Side-chain preferences of a minibinder against TsaE

A phenylalanine flanked by two aspartates stood out in a loop of the target, the tRNA threonylcarbamoyladenosine biosynthesis protein TsaE from Acholeplasmataceae. It typified a site where hydrophobic and acidic side chains lay close together. Nothing was measured in a laboratory: every structure and every effect described here was computed.

Target sequence: MIKVITNSPEETINLGIKLGEKIKEPLVILLDGNLAAGKTTFTQGLAKGLGIKQIVNSPSYTIMKHYSSDDLELFHLDLYRLDGLGEDFDLEEYLYDAVVVIEWPFQVEELLPKEHLLIKINKISNESRQFKFIPKGEKYKEVLKCLD

Starting binder, 65 residues: SRELARATNEFFREVGRARTSDEALRIFDEFMARYGSQLMPSMDWIVRIIFLLTYKKLKAEEANQ

Structure prediction before any mutation:
């Protein structure tokens, strides 16, 4: 487990970038935090680190959004709400396995892969967040070395 | 492939329109029988999550009728 404190949205984005730059293969990342905890801000950084040039927004009224870089795919899921499934999702082609980022993952705990990266995000103050990185599996422990 | 992508898009649309848990199950079973072996691990997992959440939602609604 690695703990990190950020003191601005920019620092939260940069933390995401730092992690995303080390991800070179499909991974499952679980984001556990309340509304306004910084899950989407962190995911914007993560996507940028993965090389995604599109603007990443919360899947606010859909369950899932898909993004691509030259080398990887990203699926960003928010399981808080189940309305609107399929309305905005239109996959043109699916060539590669993907990084999956899931907000609110414990609604489907029985289906979660045994190996994953769990990130717990707590709001400390208006501008500050605490991140706890909890890896399960060796490839996830290896990726986190960039944060030591 | 483009065929797999189109089928996957249609799966999500059909599951989202399902009116009963039995309908959602039929959509899922037919999709997995035809395309399941072609899905990459991330999409296989996503398809199963979306089906399970939809199925649970419909079951809960049916129990309240």
């Amino acid at each position: 487990m690695i703990k990190v404190i950020t003191n601005s949205p920019e620092e939260t984005i940069n933390l995401g970038i730092k992690l995303g730059e080390k991800i070179k293969e499909p991974l499952v990342i679980l984001l556990d935090g309340n509304l306004a905890a910084g899950k989407t801000t962190f995911t914007q950084g993560l996507a940028k680190g993965l090389g995604i040039k599109q603007i990443v927004n919360s899947p606010s009224y859909t369950i899932m959004k898909h993004y691509s870089s030259d080398d990887l795919e990203l699926f960003h899921l928010d399981l808080y709400r189940l309305d609107g499934l399929g309305e905005d999702f239109d996959l043109e082609e699916y060539l590669y396995d993907a990084v999956v980022v899931i907000e609110w993952p414990f609604q489907v705990e029985e289906l979660l892969p045994k190996e994953h990266l769990l990130i717990k995000i707590n709001k400390i103050s208006n501008e500050s967040r605490q991140f706890k990185f909890i890896p399960k599996g060796e490839k996830y422990k290896e990726v986190l070395k960039c944060l030591d | 492939s483009r065929e797999l992508a189109r089928a996957t898009n249609e799966f999500f649309r059909e599951v989202g329109r399902a009116r009963t848990s039995d309908e959602a199950l039929r959509i899922f079973d037919e999709f997995m029988a035809r395309y399941g072996s072609q899905l990459m691990p991330s999409m296989d997992w996503i398809v199963r999550i979306i089906f399970l959440l939809t199925y649970k939602k419909l079951k809960a609604e049916e129990a309240n009728q």

In the starting model, that phenylalanine, target F89, met F12 on the binder's first helix. The binder's third helix covered a hydrophobic surface that included target M64, F75, L77, V108 and L111, with polar contacts to target D97 near one end and E110 near the other. Each variant was made from the best design so far, and its replacements were carried forward only if predicted binding improved.

1. The first variant changed K to R at position 56, on the third helix, where lysine formed a salt bridge with target E110. Predicted binding stayed about the same, and lysine was retained. Arginine kept the bridge and added a hydrogen bond to the backbone of target Q107, while binder W45 and L52 lost some packing. Either positive side chain apparently served here.

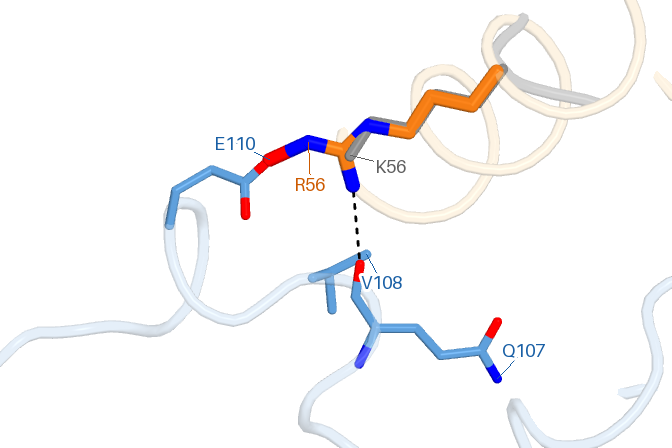
K to R at position 56, with the old side chain in gray, the new one in orange, and target Q107, V108 and E110 in blue. In every panel, a dashed line is a polar contact in that particular model; only those that persist from model to model count as bonds in the text.

2. Replacing E with D at position 30 shortened a second-helix side chain that had no lasting contact with the target. Affinity was expected to be essentially unchanged, and the replacement was not kept. Aspartate made no lasting contact either, as suited a conservative exchange away from the interface.

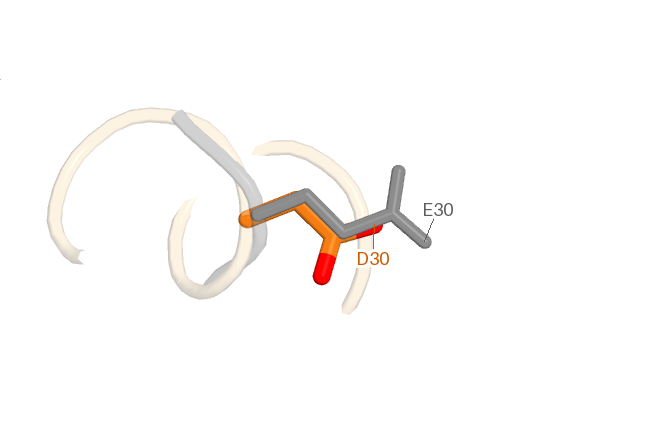
E to D at position 30, with no target residue near enough to be drawn.

3. On the third helix, I to F at position 50 replaced a residue resting against target I63 and L85. This variant was predicted to bind better and became the best design so far. Phenylalanine kept both partners and also reached target F89, suggesting that the ring filled hydrophobic space beyond the reach of isoleucine. Contacts shifted along the first helix too: binder R13 formed a salt bridge with target D88 and binder R17 hydrogen-bonded to the backbone of target G86, while binder A5 and N9 lost contacts.

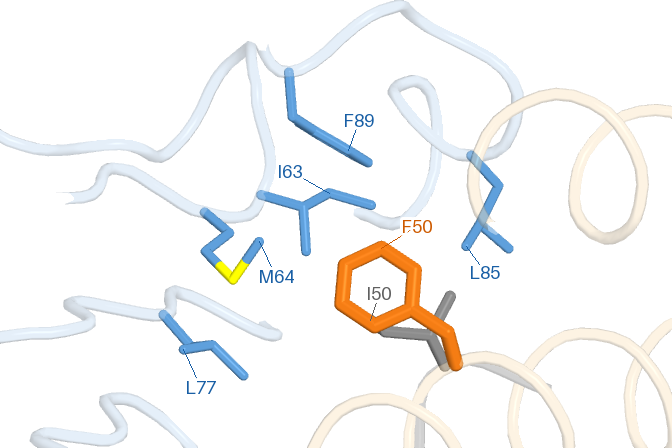
I to F at position 50, among target I63, M64, L77, L85 and F89.

4. Binder L53, a turn further along, lay against target L82 and V108. The change of L to Y at position 53 was expected to reduce affinity. Tyrosine touched L82 but no longer V108, so its long, flat ring probably fitted this patch less well than branched leucine.

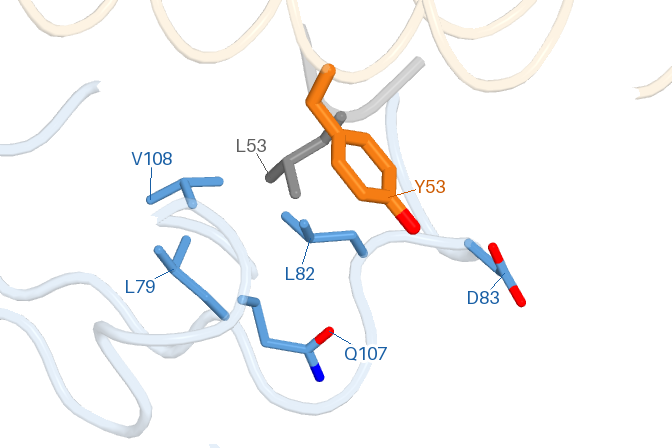
L to Y at position 53, beside target L79, L82, D83, Q107 and V108.

5. The same leucine, between target L82 and V108, was next changed from L to R at position 53. The design was predicted to bind worse. Arginine nevertheless kept both contacts and hydrogen-bonded to target Q107 and the backbone of L79. Those bonds may not have repaid the cost of bringing a charge into hydrophobic surroundings. Together with the tyrosine result, this suggested a preference for a compact, nonpolar side chain.

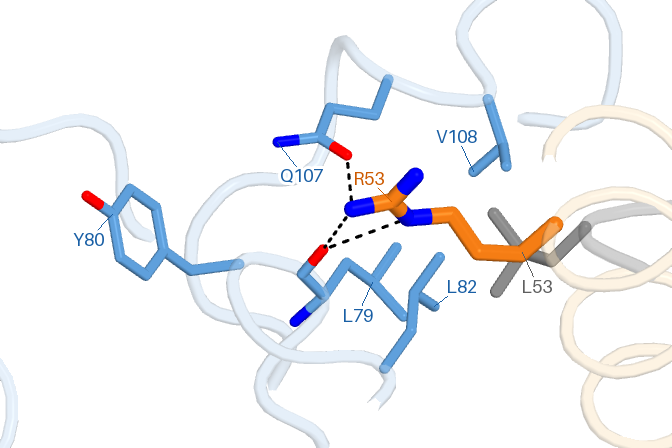
L to R at position 53, with target L79, Y80, L82, Q107 and V108.

6. In the first helix, F to D at position 12 removed a ring that touched target M64 and F89. There was little change in predicted affinity, and phenylalanine stayed. Aspartate remained against F89 and hydrogen-bonded to its backbone, while binder S1, L4 and A5 gained contacts with target Y94 or L91. These additions may have offset the missing ring.

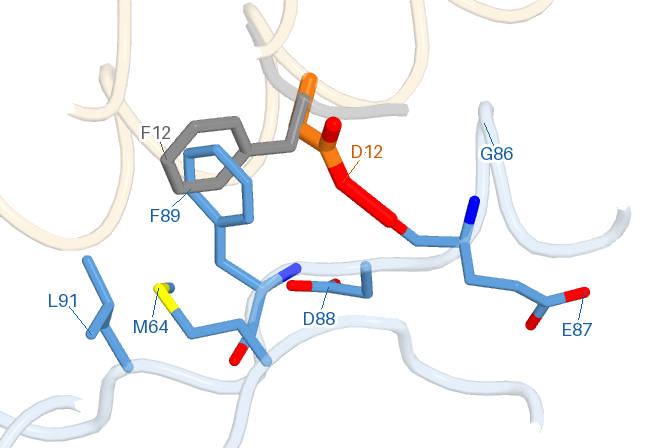
F to D at position 12, near target M64, D88, F89 and L91.

7. Binder R48, on the third helix, only grazed target L111 before the change of R to T at position 48. The variant was predicted to bind worse. Threonine had no persistent partner, and binder R13 and R17 lost their links to target D88 and G86. The local contacts did not explain the result, although threonine's weaker tendency to form helices might have contributed.

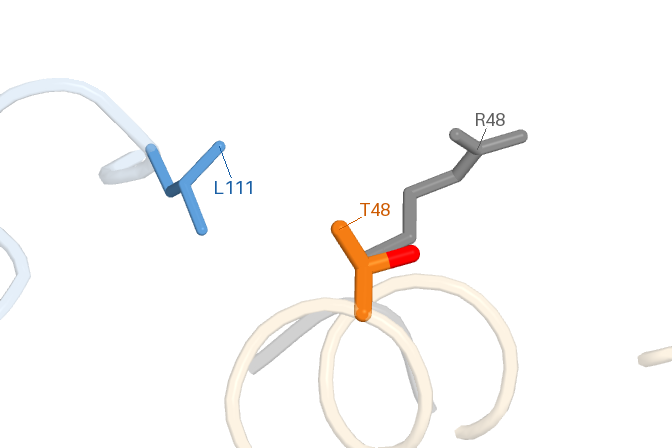
R to T at position 48, next to target L111.

8. The replacement of I with A at position 46 trimmed a third-helix residue seated on M64, F75 and L77 in the target's strands. A large loss of affinity was predicted. The binder could not be placed on the target with confidence, so no new contacts could be described. A lone methyl group was probably too small to cover this central hydrophobic patch.

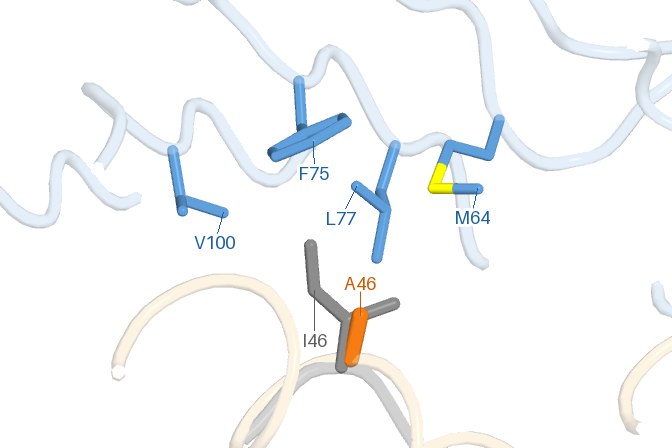
I to A at position 46, overlaid on the earlier design's pose, with target M64, F75, L77 and V100.

9. A turn away, I to R at position 49 altered a residue in contact with target V108. This was expected to reduce affinity sharply, and no reliable bound arrangement emerged. A long, charged side chain was presumably hard to accommodate on the hydrophobic face of the helix.

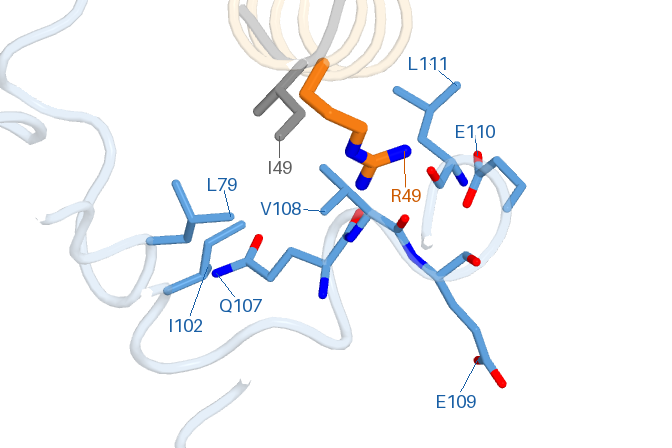
I to R at position 49, overlaid on the earlier design's pose, with target residues including L79, I102, V108 and L111.

10. In the best design so far, binder K56 paired with target E110 and also hydrogen-bonded to the backbone of Q107. With K to Q at position 56, the design was predicted to bind worse. Glutamine held neither contact. Since arginine had been tolerated in the starting design, the likely requirement was a positive charge within reach of the target's glutamate.

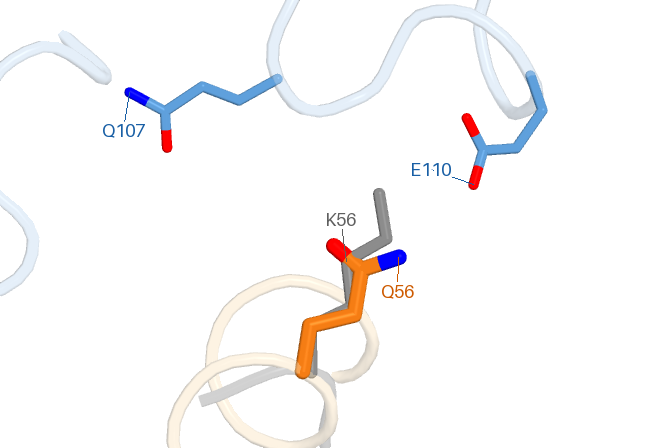
K to Q at position 56, facing target Q107 and E110.

11. Two third-helix replacements came together: I to V at position 46, which sat on target M64, F75 and L77, and L to F at position 52, which touched target E110 and L111. The pair was expected to reduce affinity. Valine no longer reached L77, phenylalanine kept leucine's partners, and binder I49 lost target V108. Insufficient bulk at position 46 would agree with the alanine result, but the effects of the two replacements could not be separated.

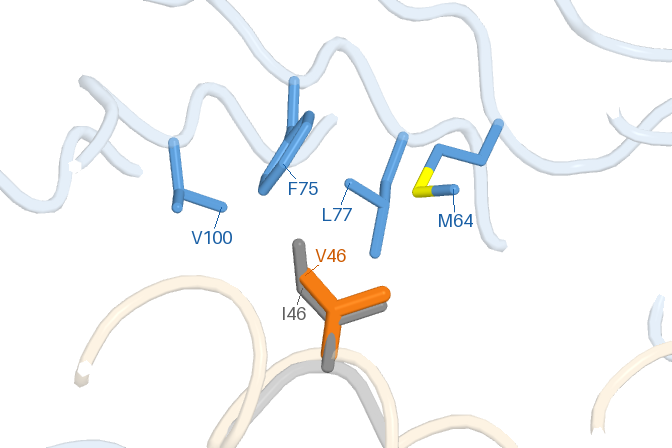
I to V at position 46, with target M64, F75, L77 and V100.

12. In the loop before the third helix, M to I at position 40 replaced a side chain lying along target Y94, L95, Y96 and D97. Predicted binding was worse. Isoleucine lost L95, and the first helix gained contacts with target Y94 while giving up those with G86 and D88. A bulky branch close to the backbone may have suited this loop poorly.

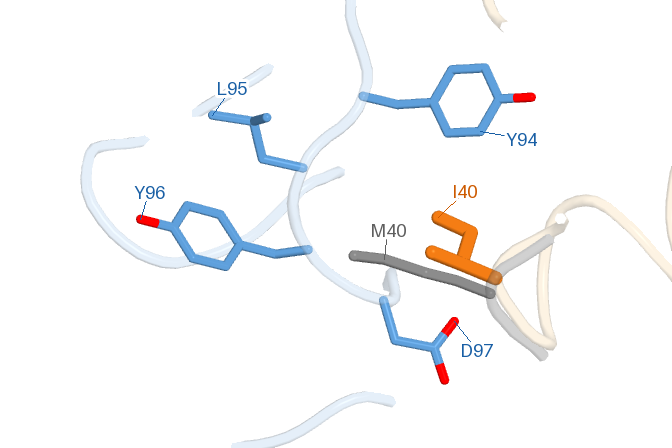
M to I at position 40, alongside target Y94, L95, Y96 and D97.

13. This variant combined R to K at position 17 with P to K at position 41. The arginine had bonded to the backbone of target G86, and the proline, at the start of the third helix, had rested on target D97. The design was predicted to bind far worse, and its placement on the target was uncertain. Losing proline may have loosened the start of the helix, or lysine may have substituted poorly for arginine, but neither replacement was examined alone.

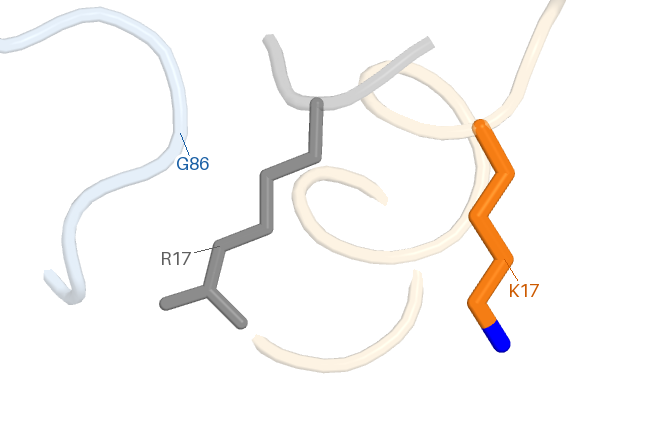
R to K at position 17, overlaid on the earlier design's pose, near target G86.

14. The change of L to I at position 52 moved the branch point of a side chain touching target E110 and L111. It was expected to reduce affinity. Isoleucine kept only L111, and nearby binder K56 lost its hydrogen bond to the backbone of target Q107. Because the two residues are equal in size, shape or helix preference was the likely cause.

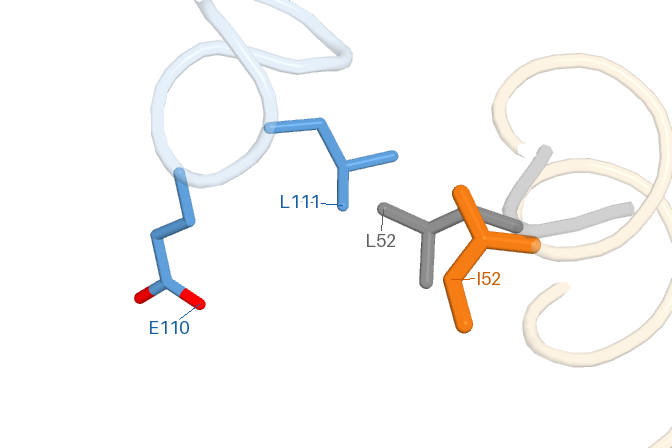
L to I at position 52, beside target E110 and L111.

15. Two methionines were replaced at once, M to S at position 40 and M to I at position 43. The first lay along target Y94 to D97, and the second, early in the third helix, touched target F75, L91 and Y94. The combination was expected to enhance affinity, and both replacements were carried forward. Serine touched only D97, while isoleucine kept F75 and took up L95. Binder L4 also reached target L95, and binder F12 reached L91. A small residue at position 40 may have let this target loop repack in a way that isoleucine there had not, although neither replacement could be credited alone.

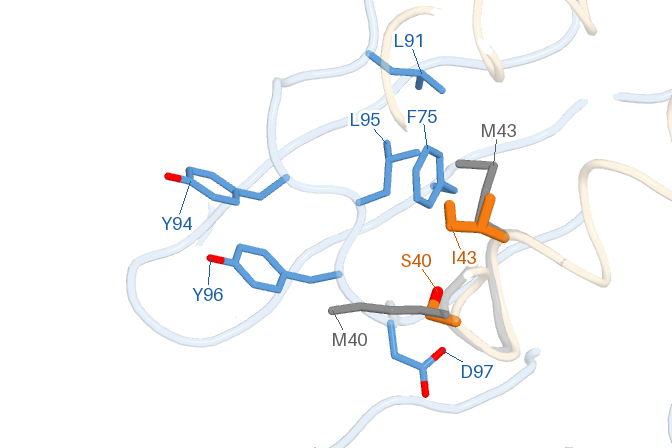
M to S at position 40 and M to I at position 43, with target F75, L91 and Y94 to D97.

16. Binder W45, on the third helix, spread across target V28, V100, I102, L111, L112 and P113 and hydrogen-bonded to the backbone of L111. After the change of W to L at position 45, the variant was predicted to bind better, making it the best design so far. Leucine touched only V28, L111 and P113, but binder I46 recovered a contact with target L77 that had been lost in the preceding variant. The smaller side chain perhaps let the helix settle more comfortably despite touching less of the target itself.

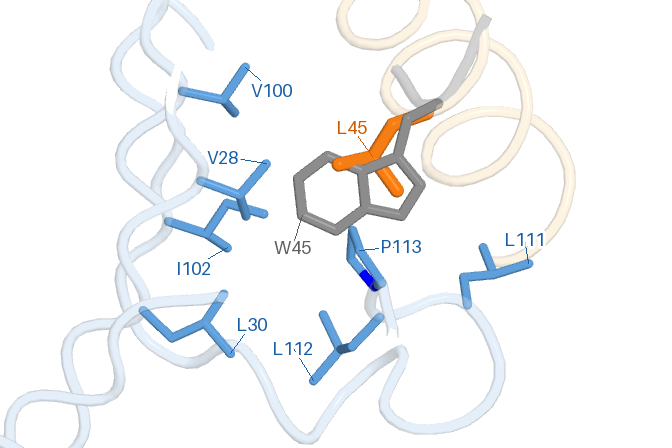
W to L at position 45, among target V28, V100, I102, L111, L112 and P113.

17. Near the start of the third helix, S to F at position 42 replaced a serine that hydrogen-bonded to target D97 through both side chain and backbone, and also to the backbone of target A98. Much worse binding was predicted. Phenylalanine lay against target P26, L27, V28, D97 and V100 but made none of those bonds. The added hydrophobic contact apparently could not make up for a small polar anchor.

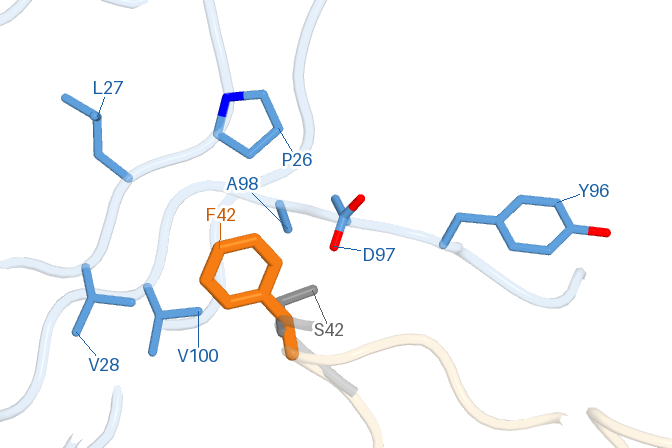
S to F at position 42, with target P26, L27, V28, D97, A98 and V100.

The best design overall was variant 16, which carried M to S at position 40, M to I at position 43, W to L at position 45 and I to F at position 50. It was predicted to bind far better than the starting design, and its interface was modelled with confidence.

Final binder: SRELARATNEFFREVGRARTSDEALRIFDEFMARYGSQLSPSIDLIVRIFFLLTYKKLKAEEANQ

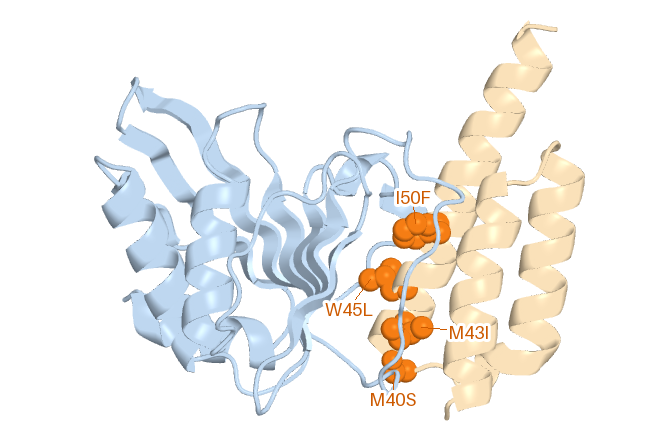
The whole final complex, with the target in pale blue, the binder in pale orange and the side chains that differ from the start as orange spheres.

The predictions favored a binder whose third helix presented a closely fitted hydrophobic face. Isoleucine at position 46 covered target M64, F75 and L77, isoleucine at 49 met target L77, L79 and V108, and phenylalanine at 50 reached target F89. Leucines suited positions 45, 52 and 53 around this core, and serine at 40 with isoleucine at 43 was favored as a pair. Polar residues secured the ends, with a small hydrogen-bonding side chain at 42 for target D97 and a positive charge at 56 for target E110. On the first helix, binder R13 and R17 engaged target D88 and G86, while position 12 tolerated even aspartate.

The predictions argued against shrinking position 46, placing arginine at 49 or 53, putting a bulky ring at 42, 45 or 53, and neutralizing position 56. They also favored keeping binder R48 despite its modest contact, and leaving the pair R17 and P41 in place.